# Design review: a nanobody against a Bacillales N-acetyltransferase domain-containing protein

The target was an N-acetyltransferase domain-containing protein from Bacillales.

Target sequence: MVWQEKSLQPVEDLTLRQAEVDDLDMRIRLSVEAFGMSREDAQSMERSFEKEGNTNMLMIDVNGQTVGKIRVSQKDGQAWIYGFSILPEHQGKGIGRNVLRRVIKDQSSVGHSVHLEVETKNDHALGLYKAVGFQIVHSQDYYLYRL

Starting nanobody, numbered sequentially rather than by an antibody scheme: QVQLVESGGGLVQAGDSLRLSCAASGRTISRKTMGWFRQALGKEREFVAVIMGHIGETYYTDSVKGRFTISRDNAKNTVYLQMNSLKPEDTAVYYCARISDELFSDTGSGQFLFYWGQGTQVTVSS

Here is the predicted structure of the unmutated complex.
């Protein structure tokens, strides 16, 4: 059965925008609150990404409010998703699924396959990625792969 | 789960080089995000370097850029930190970590998981 977008409720005014310098504090907050990193580690890592000219980092805005981030790294016809996080208070509202579909649509329009890695113990994230159409291609620390 | 064992630390002079190794067992580190962190006596642990996922993009804290290089050998299931031009301020216990940056999701709590090694001491005398 083909997965159908009609079963997905739209998220109003959802925008993916390139991260800017002013987003550094929000990216640190996301790493702490959504990822559970120590603040010290989050600060060091996010500052490192910022200084490397991090053009692949997208901020997730809903109704003009930044609620998440997603990194989409591209190489050799592949797009790899990293650091996908949404603030805990904005989870459970369909934002993650809509973001994934937009990334897949944008990358597919330029001929890229879309890839990510998720822990096999993370049943909820695995369920989300399967529902969007990702397929397991390697199952130890598995990849999901969509065509 | 993964077990990580660091090695290659020691006492060296300023300007020397060392190569740290992080051997993984139990699970492959191929295509995984792996990092090096360090903790000097009396200080909080700090980020040093990371190699990201399958593509293998690398990032470094400012104080080590141009001197340190993170790499991995998937066939040996090992991550390396080549440390050149060492300074006394590089003195610390160095930890290897596997970093799960996968998350979540519309409907539940996320998890950012660090799997830490035991650490290896690096001491740089002036």
């Amino acid at each position: 059965m083909v997965w159908q977008e009609k079963s997905l409720q739209p998220v109003e005014d959802l925008t993916l925008r390139q991260a800017e310098v002013d987003d550094l504090d929000m990216r640190i907050r996301l790493s702490v609150e959504a990822f559970g990193m120590s603040r010290e580690d989050a600060q060091s890592m996010e500052r490192s990404f910022e200084k490397e000219g991090n053009t692949n980092m997208l901020m997730i805005d809903v109704n003009g409010q930044t609620v998440g981030k997603i990194r989409v790294s591209q190489k050799d016809g592949q797009a790899w998703i990293y650091g996908f996080s949404i603030l805990p208070e904005h989870q459970g509202k369909g934002i993650g699924r809509n973001v994934l579909r937009r990334v897949i649509k944008d990358q597919s329009s330029v001929g890229h396959s879309v890839h990510l890695e998720v822990e096999t113990k993370n049943d909820h994230a695995l369920g989300l990625y399967k529902a969007v159409g990702f397929q397991i291609v390697h199952s130890q620390d598995y990849y999901l792969y969509r065509l | 789960q993964v077990q990580l064992v660091e090695s290659g630390g020691g006492l060296v002079q300023a300007g020397d080089s060392l190569r740290l190794s992080c051997a993984a067992s139990g699970r492959t580190i191929s295509r995984k995000t792996m990092g090096w962190f360090r903790q000097a006596l009396g200080k909080e642990r700090e980020f040093v370097a990371v190699i990201m996922g399958h593509i293998g993009e690398t990032y470094y804290t400012d104080s080590v850029k141009g001197r340190f290089t993170i790499s991995r050998d998937n066939a040996k299931n090992t991550v390396y930190l080549q440390m050149n031009s060492l300074k006394p301020e590089d003195t610390a216990v160095y930890y290897c970590a596997r970093i799960s940056d996968e998350l979540f999701s519309d409907t539940g709590s996320g998890q950012f998981l660090f799997y830490w090694g035991q650490g290896t001491q690096v001491t740089v005398s002036s």

All structures and binding effects described here were predicted by computation, and none was measured.

## Step 1. Position 108 in CDR3

Changing binder glycine 108 to phenylalanine left the design about level with the starting nanobody in the prediction. Gly108 had only grazed target Gln91, whereas the new ring lay against target His124. That added contact brought no evident advantage, and the starting sequence remained the parent, the design on which the next substitution was made.

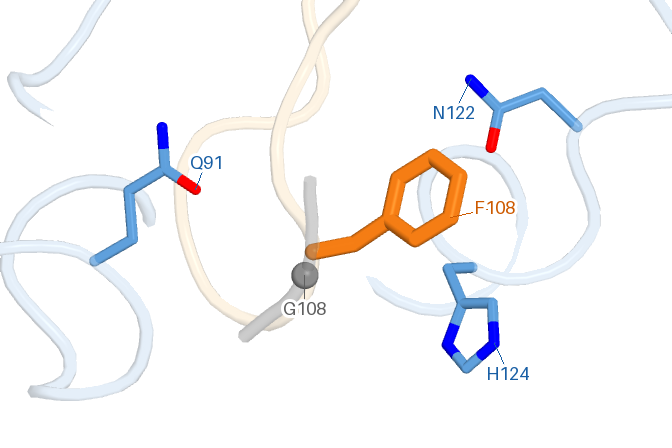
Glycine 108 to phenylalanine, with the old residue in gray, the new one in orange, and target Gln91, Asn122 and His124 in blue. Each close-up shows one of several predicted models, with close polar atoms joined by dashes; a bond that most other predictions lack is treated as absent in the text.

## Step 2. Position 50 in CDR2

Valine 50 to aspartate came out far behind the parent in the prediction. Val50 had been in light contact with target Phe49, and the variant could not be placed reliably on the target. A carboxylate probably paid heavily for losing water in this nonpolar setting, though no dependable structure confirmed it. Valine was kept.

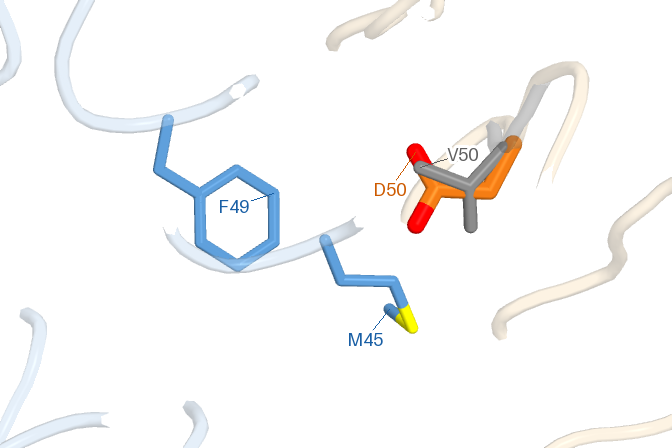
Valine 50 to aspartate, laid onto the parent's pose beside target Met45 and Phe49.

## Step 3. Position 28 in CDR1

The prediction hardly distinguished threonine 28 to valine from the parent. Thr28 had brushed target Gln140 and Asp141, while valine made no lasting contact, and neighboring binder Arg27 lost its salt bridge to target Glu119. These contacts apparently contributed little. The substitution was not carried forward.

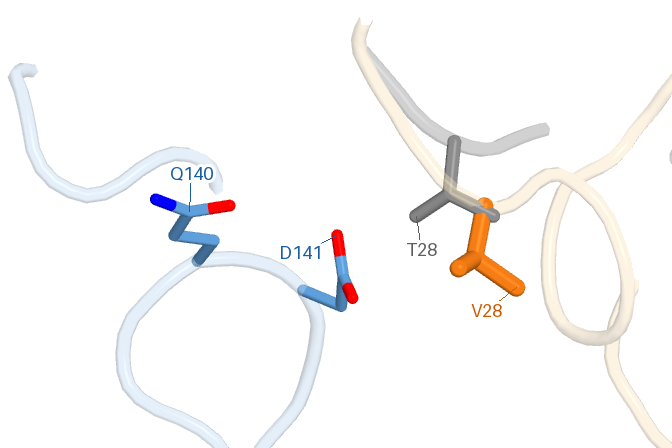
Threonine 28 to valine, shown with target Gln140 and Asp141.

## Step 4. Position 57 in CDR2

With glutamate 57 changed to arginine, the design fell behind in the prediction. Glu57 had formed a salt bridge with target Arg71 and a hydrogen bond with target Ser73. The variant had no trustworthy binding pose, plausibly because the charge reversal set one arginine against another. The parent kept its glutamate.

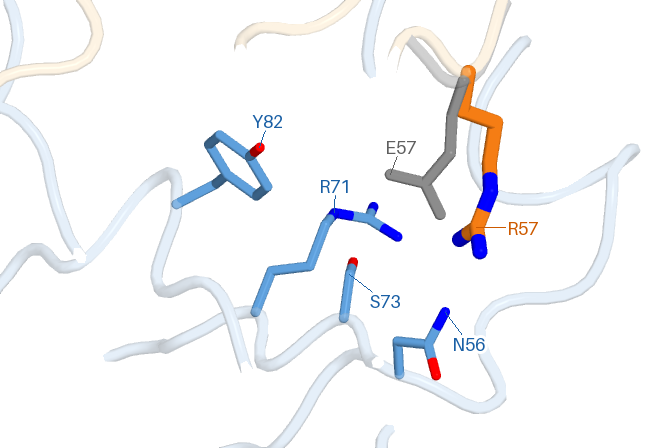
Glutamate 57 to arginine, with target Asn56, Arg71, Ser73 and Tyr82.

## Step 5. Positions 55 and 101

Isoleucine 55 to methionine in CDR2, together with aspartate 101 to asparagine in CDR3, came out about even with the parent. Methionine preserved the contacts with target Lys75 and Trp80 while exchanging Ser73 for Gln74, as might suit a surface open to different nonpolar shapes. Binder residue 101 stayed in loose contact around target Tyr82 and Gly83. Neither substitution was retained.

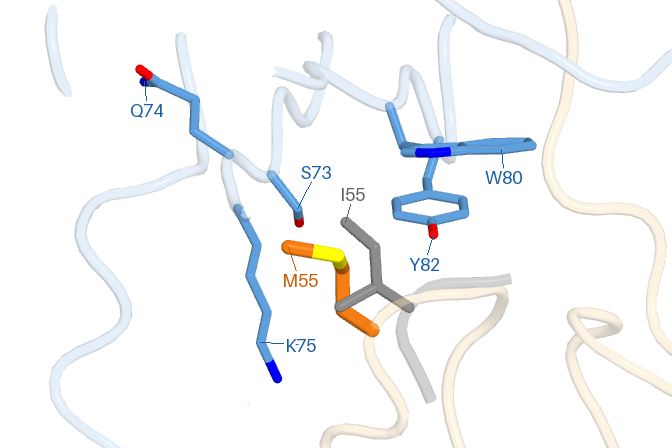
Isoleucine 55 to methionine, with target Ser73, Gln74, Lys75 and Trp80.

## Step 6. Positions 31 and 114

Pairing arginine 31 to lysine in CDR1 with phenylalanine 114 to valine in CDR3 made little predicted difference. Arg31 had skimmed target Glu117, and lysine instead rested on target Tyr142. Valine gave up the ring's contact with target Met37, and binder Phe112 lost its backbone hydrogen bond to target Phe35, but binder Trp116 reached target Asp41. Gains and losses may have cancelled, and the parent stood.

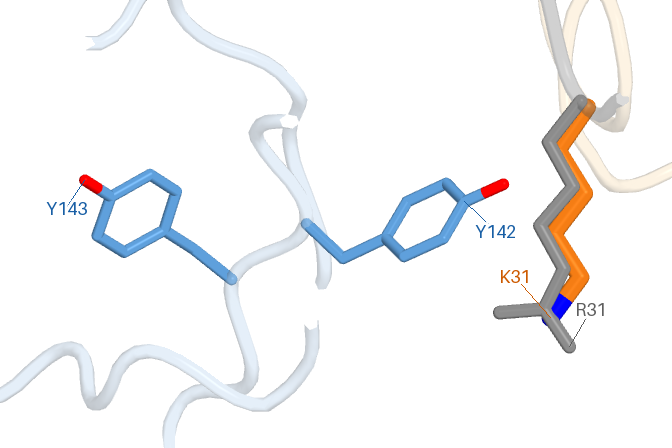
Arginine 31 to lysine, with target Tyr142 and Tyr143.

## Step 7. Position 30 in CDR1

Serine 30 to threonine finished roughly level in the prediction and was not adopted. Neither residue held a steady contact with the target, so the extra methyl group had little to act on. Elsewhere, binder Ser109 gained a backbone hydrogen bond with target Gln91, and binder Arg27 lost its salt bridge to target Asp141.

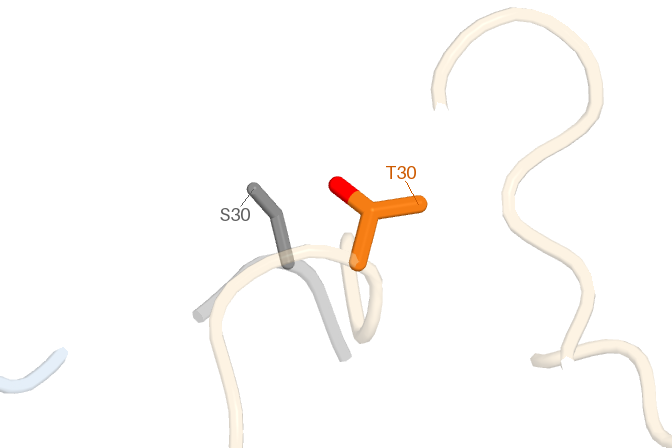
Serine 30 to threonine, with no target residue near enough to draw.

## Step 8. Position 103 in CDR3

Leucine 103 to isoleucine came out neither clearly ahead nor behind. Leu103 had sat against target Phe84 and made a backbone hydrogen bond with target Tyr129. The beta-branched isoleucine only glanced off target Phe35, Phe84 and Asn122, and binder Arg27 lost its bridge to target Glu119. The even outcome suggested that leucine's fit was not critical, and the parent was unchanged.

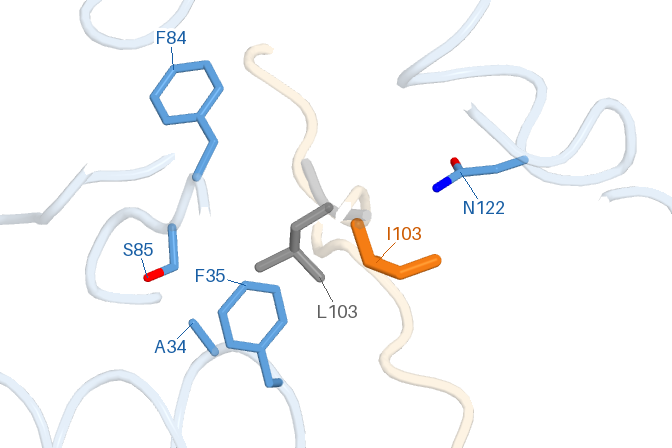
Leucine 103 to isoleucine, with target Phe35, Phe84 and Asn122.

## Step 9. Positions 55 and 104

A variant combining isoleucine 55 to proline in CDR2 and phenylalanine 104 to glutamine in CDR3 roughly matched the parent in the prediction. Proline held on to target Lys75 but not Ser73 or Trp80. Phe104 had leaned on target Gln91, whereas glutamine scarcely reached Gln91 and Ala125. Binder Phe112 also lost its backbone bond to target Phe35. The contacts did not explain why these losses cost so little. Both substitutions were set aside.

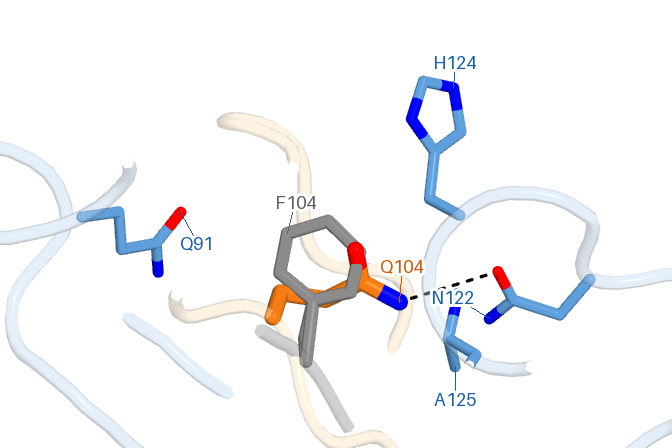
Phenylalanine 104 to glutamine, with target Gln91, Asn122, His124 and Ala125.

## Step 10. Position 54 in CDR2

Histidine 54 to methionine left the prediction essentially where it was. Both side chains lay against target Trp80, and the backbone hydrogen bond with target Tyr82 survived, so the imidazole seemed dispensable. Binder Leu103 added a backbone hydrogen bond with target Asn122, and binder Ser105 met target His124, without evident benefit. Histidine stayed.

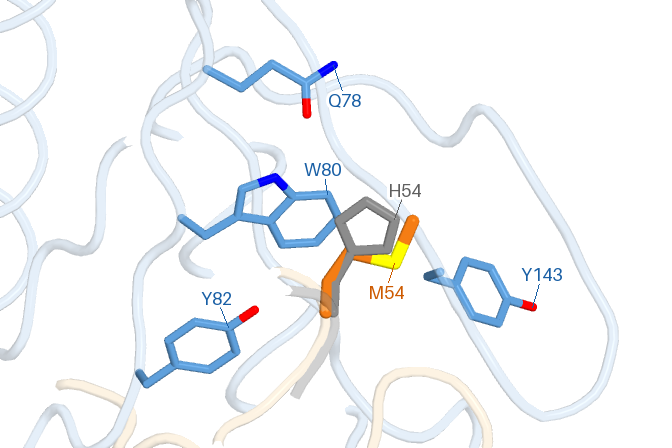
Histidine 54 to methionine, with target Gln78, Trp80, Tyr82 and Tyr143.

## Step 11. Positions 111 and 112 in CDR3

Glutamine 111 to lysine and phenylalanine 112 to arginine, made together, came out far ahead in the prediction. Lys111 made only light contact with target Ala34 and Phe35, as glutamine had, but extended it to Glu33 and Gly36. Arg112 preserved the backbone hydrogen bond with target Phe35 and the packing against Phe35 and Met37, its long side chain evidently standing in for the ring.

Elsewhere, binder Asp101 settled against target Phe35, binder Leu103 met target Ala125, and binder Asp106 formed a salt bridge with target Arg97, while binder Met52 left target Tyr82. Better seating of CDR3, perhaps helped by positive charge near target Glu33, could account for the gain, but neither substitution could be credited alone. The pair became part of the new parent.

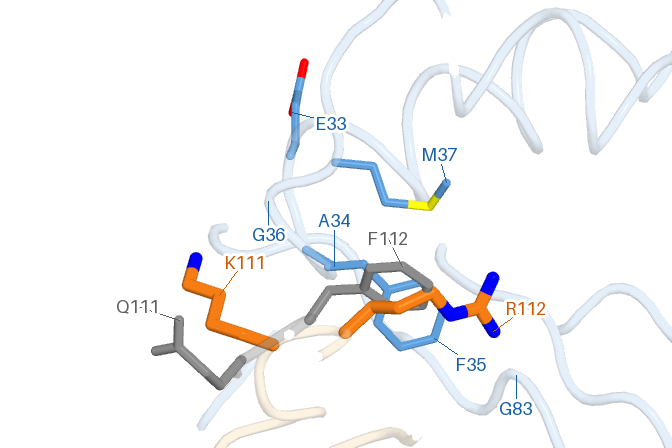
Glutamine 111 to lysine and phenylalanine 112 to arginine, with target Glu33 through Met37 and Gly83.

## Step 12. Positions 57 and 99

Glutamate 57 to tyrosine in CDR2, combined with isoleucine 99 to lysine in CDR3, put the design far behind the new parent in the prediction. Glu57 had paired with target Arg71 and hydrogen-bonded to target Asn56 and Ser73, while Ile99 had just reached target Met45. No reliable pose emerged for the variant. Losing the acid, placing a charge beside methionine, or both might have been responsible. The pair was dropped.

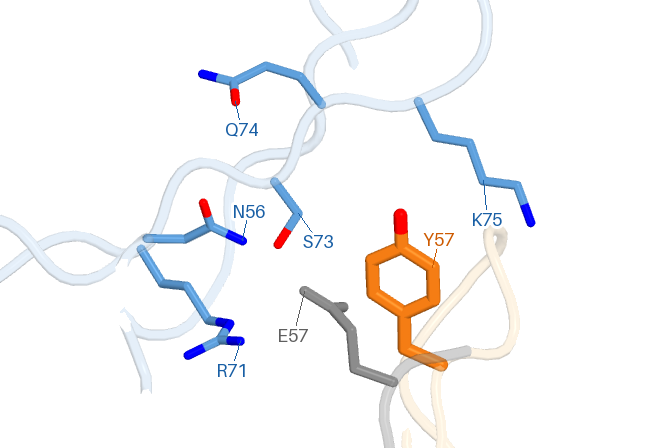
Glutamate 57 to tyrosine, with target Asn56, Arg71 and Ser73.

## Step 13. Position 114 in CDR3

Phenylalanine 114 to threonine trailed the parent by a wide margin in the prediction. The ring's contact with target Met37 gave way to a hydrogen bond to the backbone of target Phe35. Binder Phe37, Phe47 and Val50 gained contacts, but binder Ile55 and Tyr59 lost some packing, and binder Arg98 lost its salt bridge to target Glu117.

Loss of the ring was an incomplete explanation, since valine had been tolerated in step 6, alongside another substitution. Threonine's polarity may have mattered, or the loop may have depended more on Phe114 once Phe112 was gone. Phe114 was retained.

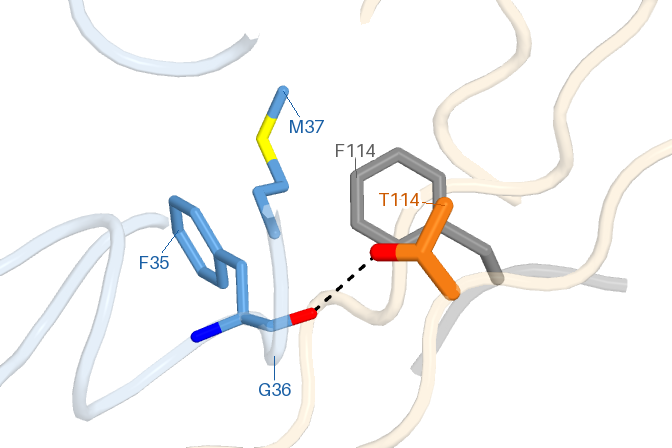
Phenylalanine 114 to threonine, with target Phe35, Gly36 and Met37.

## Step 14. Position 103 in CDR3

Changing leucine 103 to alanine moved the design ahead in the prediction. Leucine had rested against target Asn122 and Ala125. Alanine fitted against target Val118 and Ala125 and formed a main-chain hydrogen bond with the backbone of target Glu119. The small side chain probably let the backbones approach in a way that leucine and isoleucine had not. Binder Tyr115 also met target Glu119 and binder Phe37 met target Asp41, although binder Arg98 lost its bridge to target Glu117. Ala103 was carried forward.

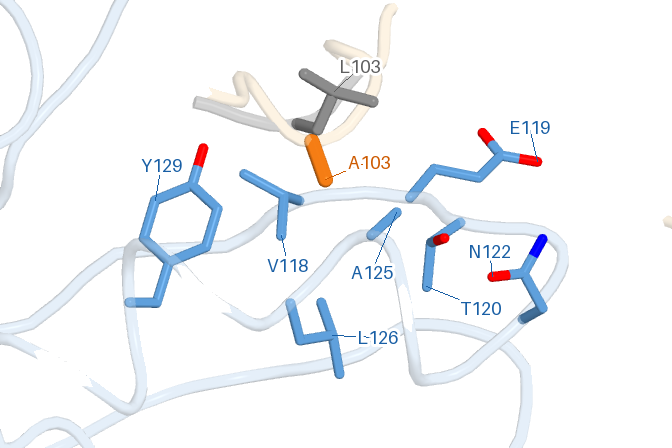
Leucine 103 to alanine, with target Val118, Glu119, Asn122 and Ala125.

## Step 15. Positions 104 and 112 in CDR3

Phenylalanine 104 to glutamine with arginine 112 to lysine came out far behind in the prediction. In this parent, Phe104 nestled among target Phe84, Ile86, Gly96 and Leu128 and made a backbone hydrogen bond with Tyr129. Glutamine merely skirted target Ala125, Leu128 and Tyr129, and binder Asp101 lost its packing against target Phe35.

Lys112 reproduced arginine's contacts, so vacating the hydrophobic pocket was the likelier cause, although it was not tested alone. This reading also fitted step 9, where glutamine had replaced a ring that was not yet seated in the pocket. Neither substitution was kept.

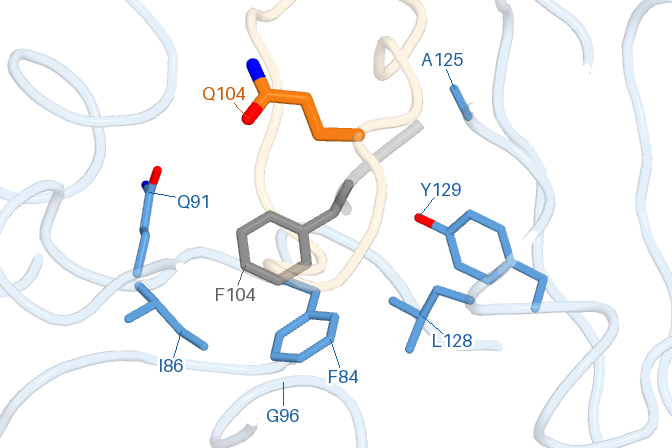
Phenylalanine 104 to glutamine, with target Phe84, Ile86, Gly96, Leu128 and Tyr129.

## The resulting design and what the predictions favored

The best design was that of step 14, which finished far ahead of the starting nanobody in the prediction. It carried leucine 103 to alanine, glutamine 111 to lysine and phenylalanine 112 to arginine, and its interface was modelled with confidence.

Final sequence: QVQLVESGGGLVQAGDSLRLSCAASGRTISRKTMGWFRQALGKEREFVAVIMGHIGETYYTDSVKGRFTISRDNAKNTVYLQMNSLKPEDTAVYYCARISDEAFSDTGSGKRLFYWGQGTQVTVSS

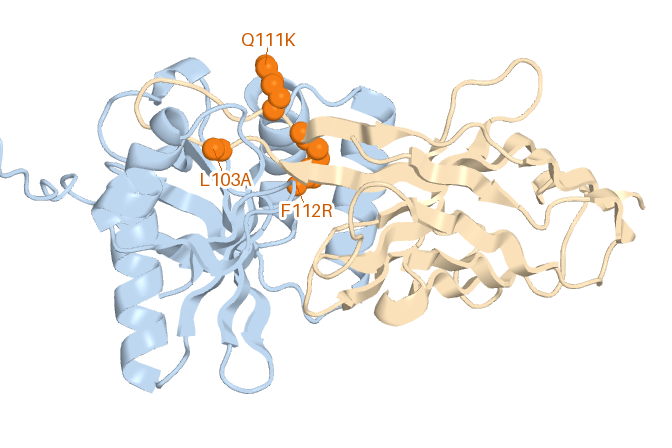
The final complex, with the target in pale blue, the binder in pale orange and the side chains that differ from the start as orange spheres.

In the binder's CDR3, the predictions favored a small residue at 103, close to the backbone of target Glu119, and an aromatic ring at 104 among target Phe84, Ile86 and Leu128. They also favored Lys111 and Arg112 as a pair beside target Glu33 through Met37, with phenylalanine at 114 covering Met37.

In CDR2, they favored a nonpolar residue at 50 near target Met45 and Phe49, and glutamate at 57 near target Arg71 and Ser73, though only its hydrogen bond to Ser73 persisted in the final model. Binder Arg45, Phe47, Tyr59, Asp62, Lys65 and Asp106 supplied further modelled contacts but were never varied. The substitutions tried in CDR1 and at 54, 55, 101 and 108 made little difference.

The predictions argued against an acid at binder position 50, a positive charge at 57, and tyrosine at 57 combined with lysine at 99. Once CDR3 had settled against the target, they favored keeping the rings at 104 and 114 and avoiding polar replacements for them.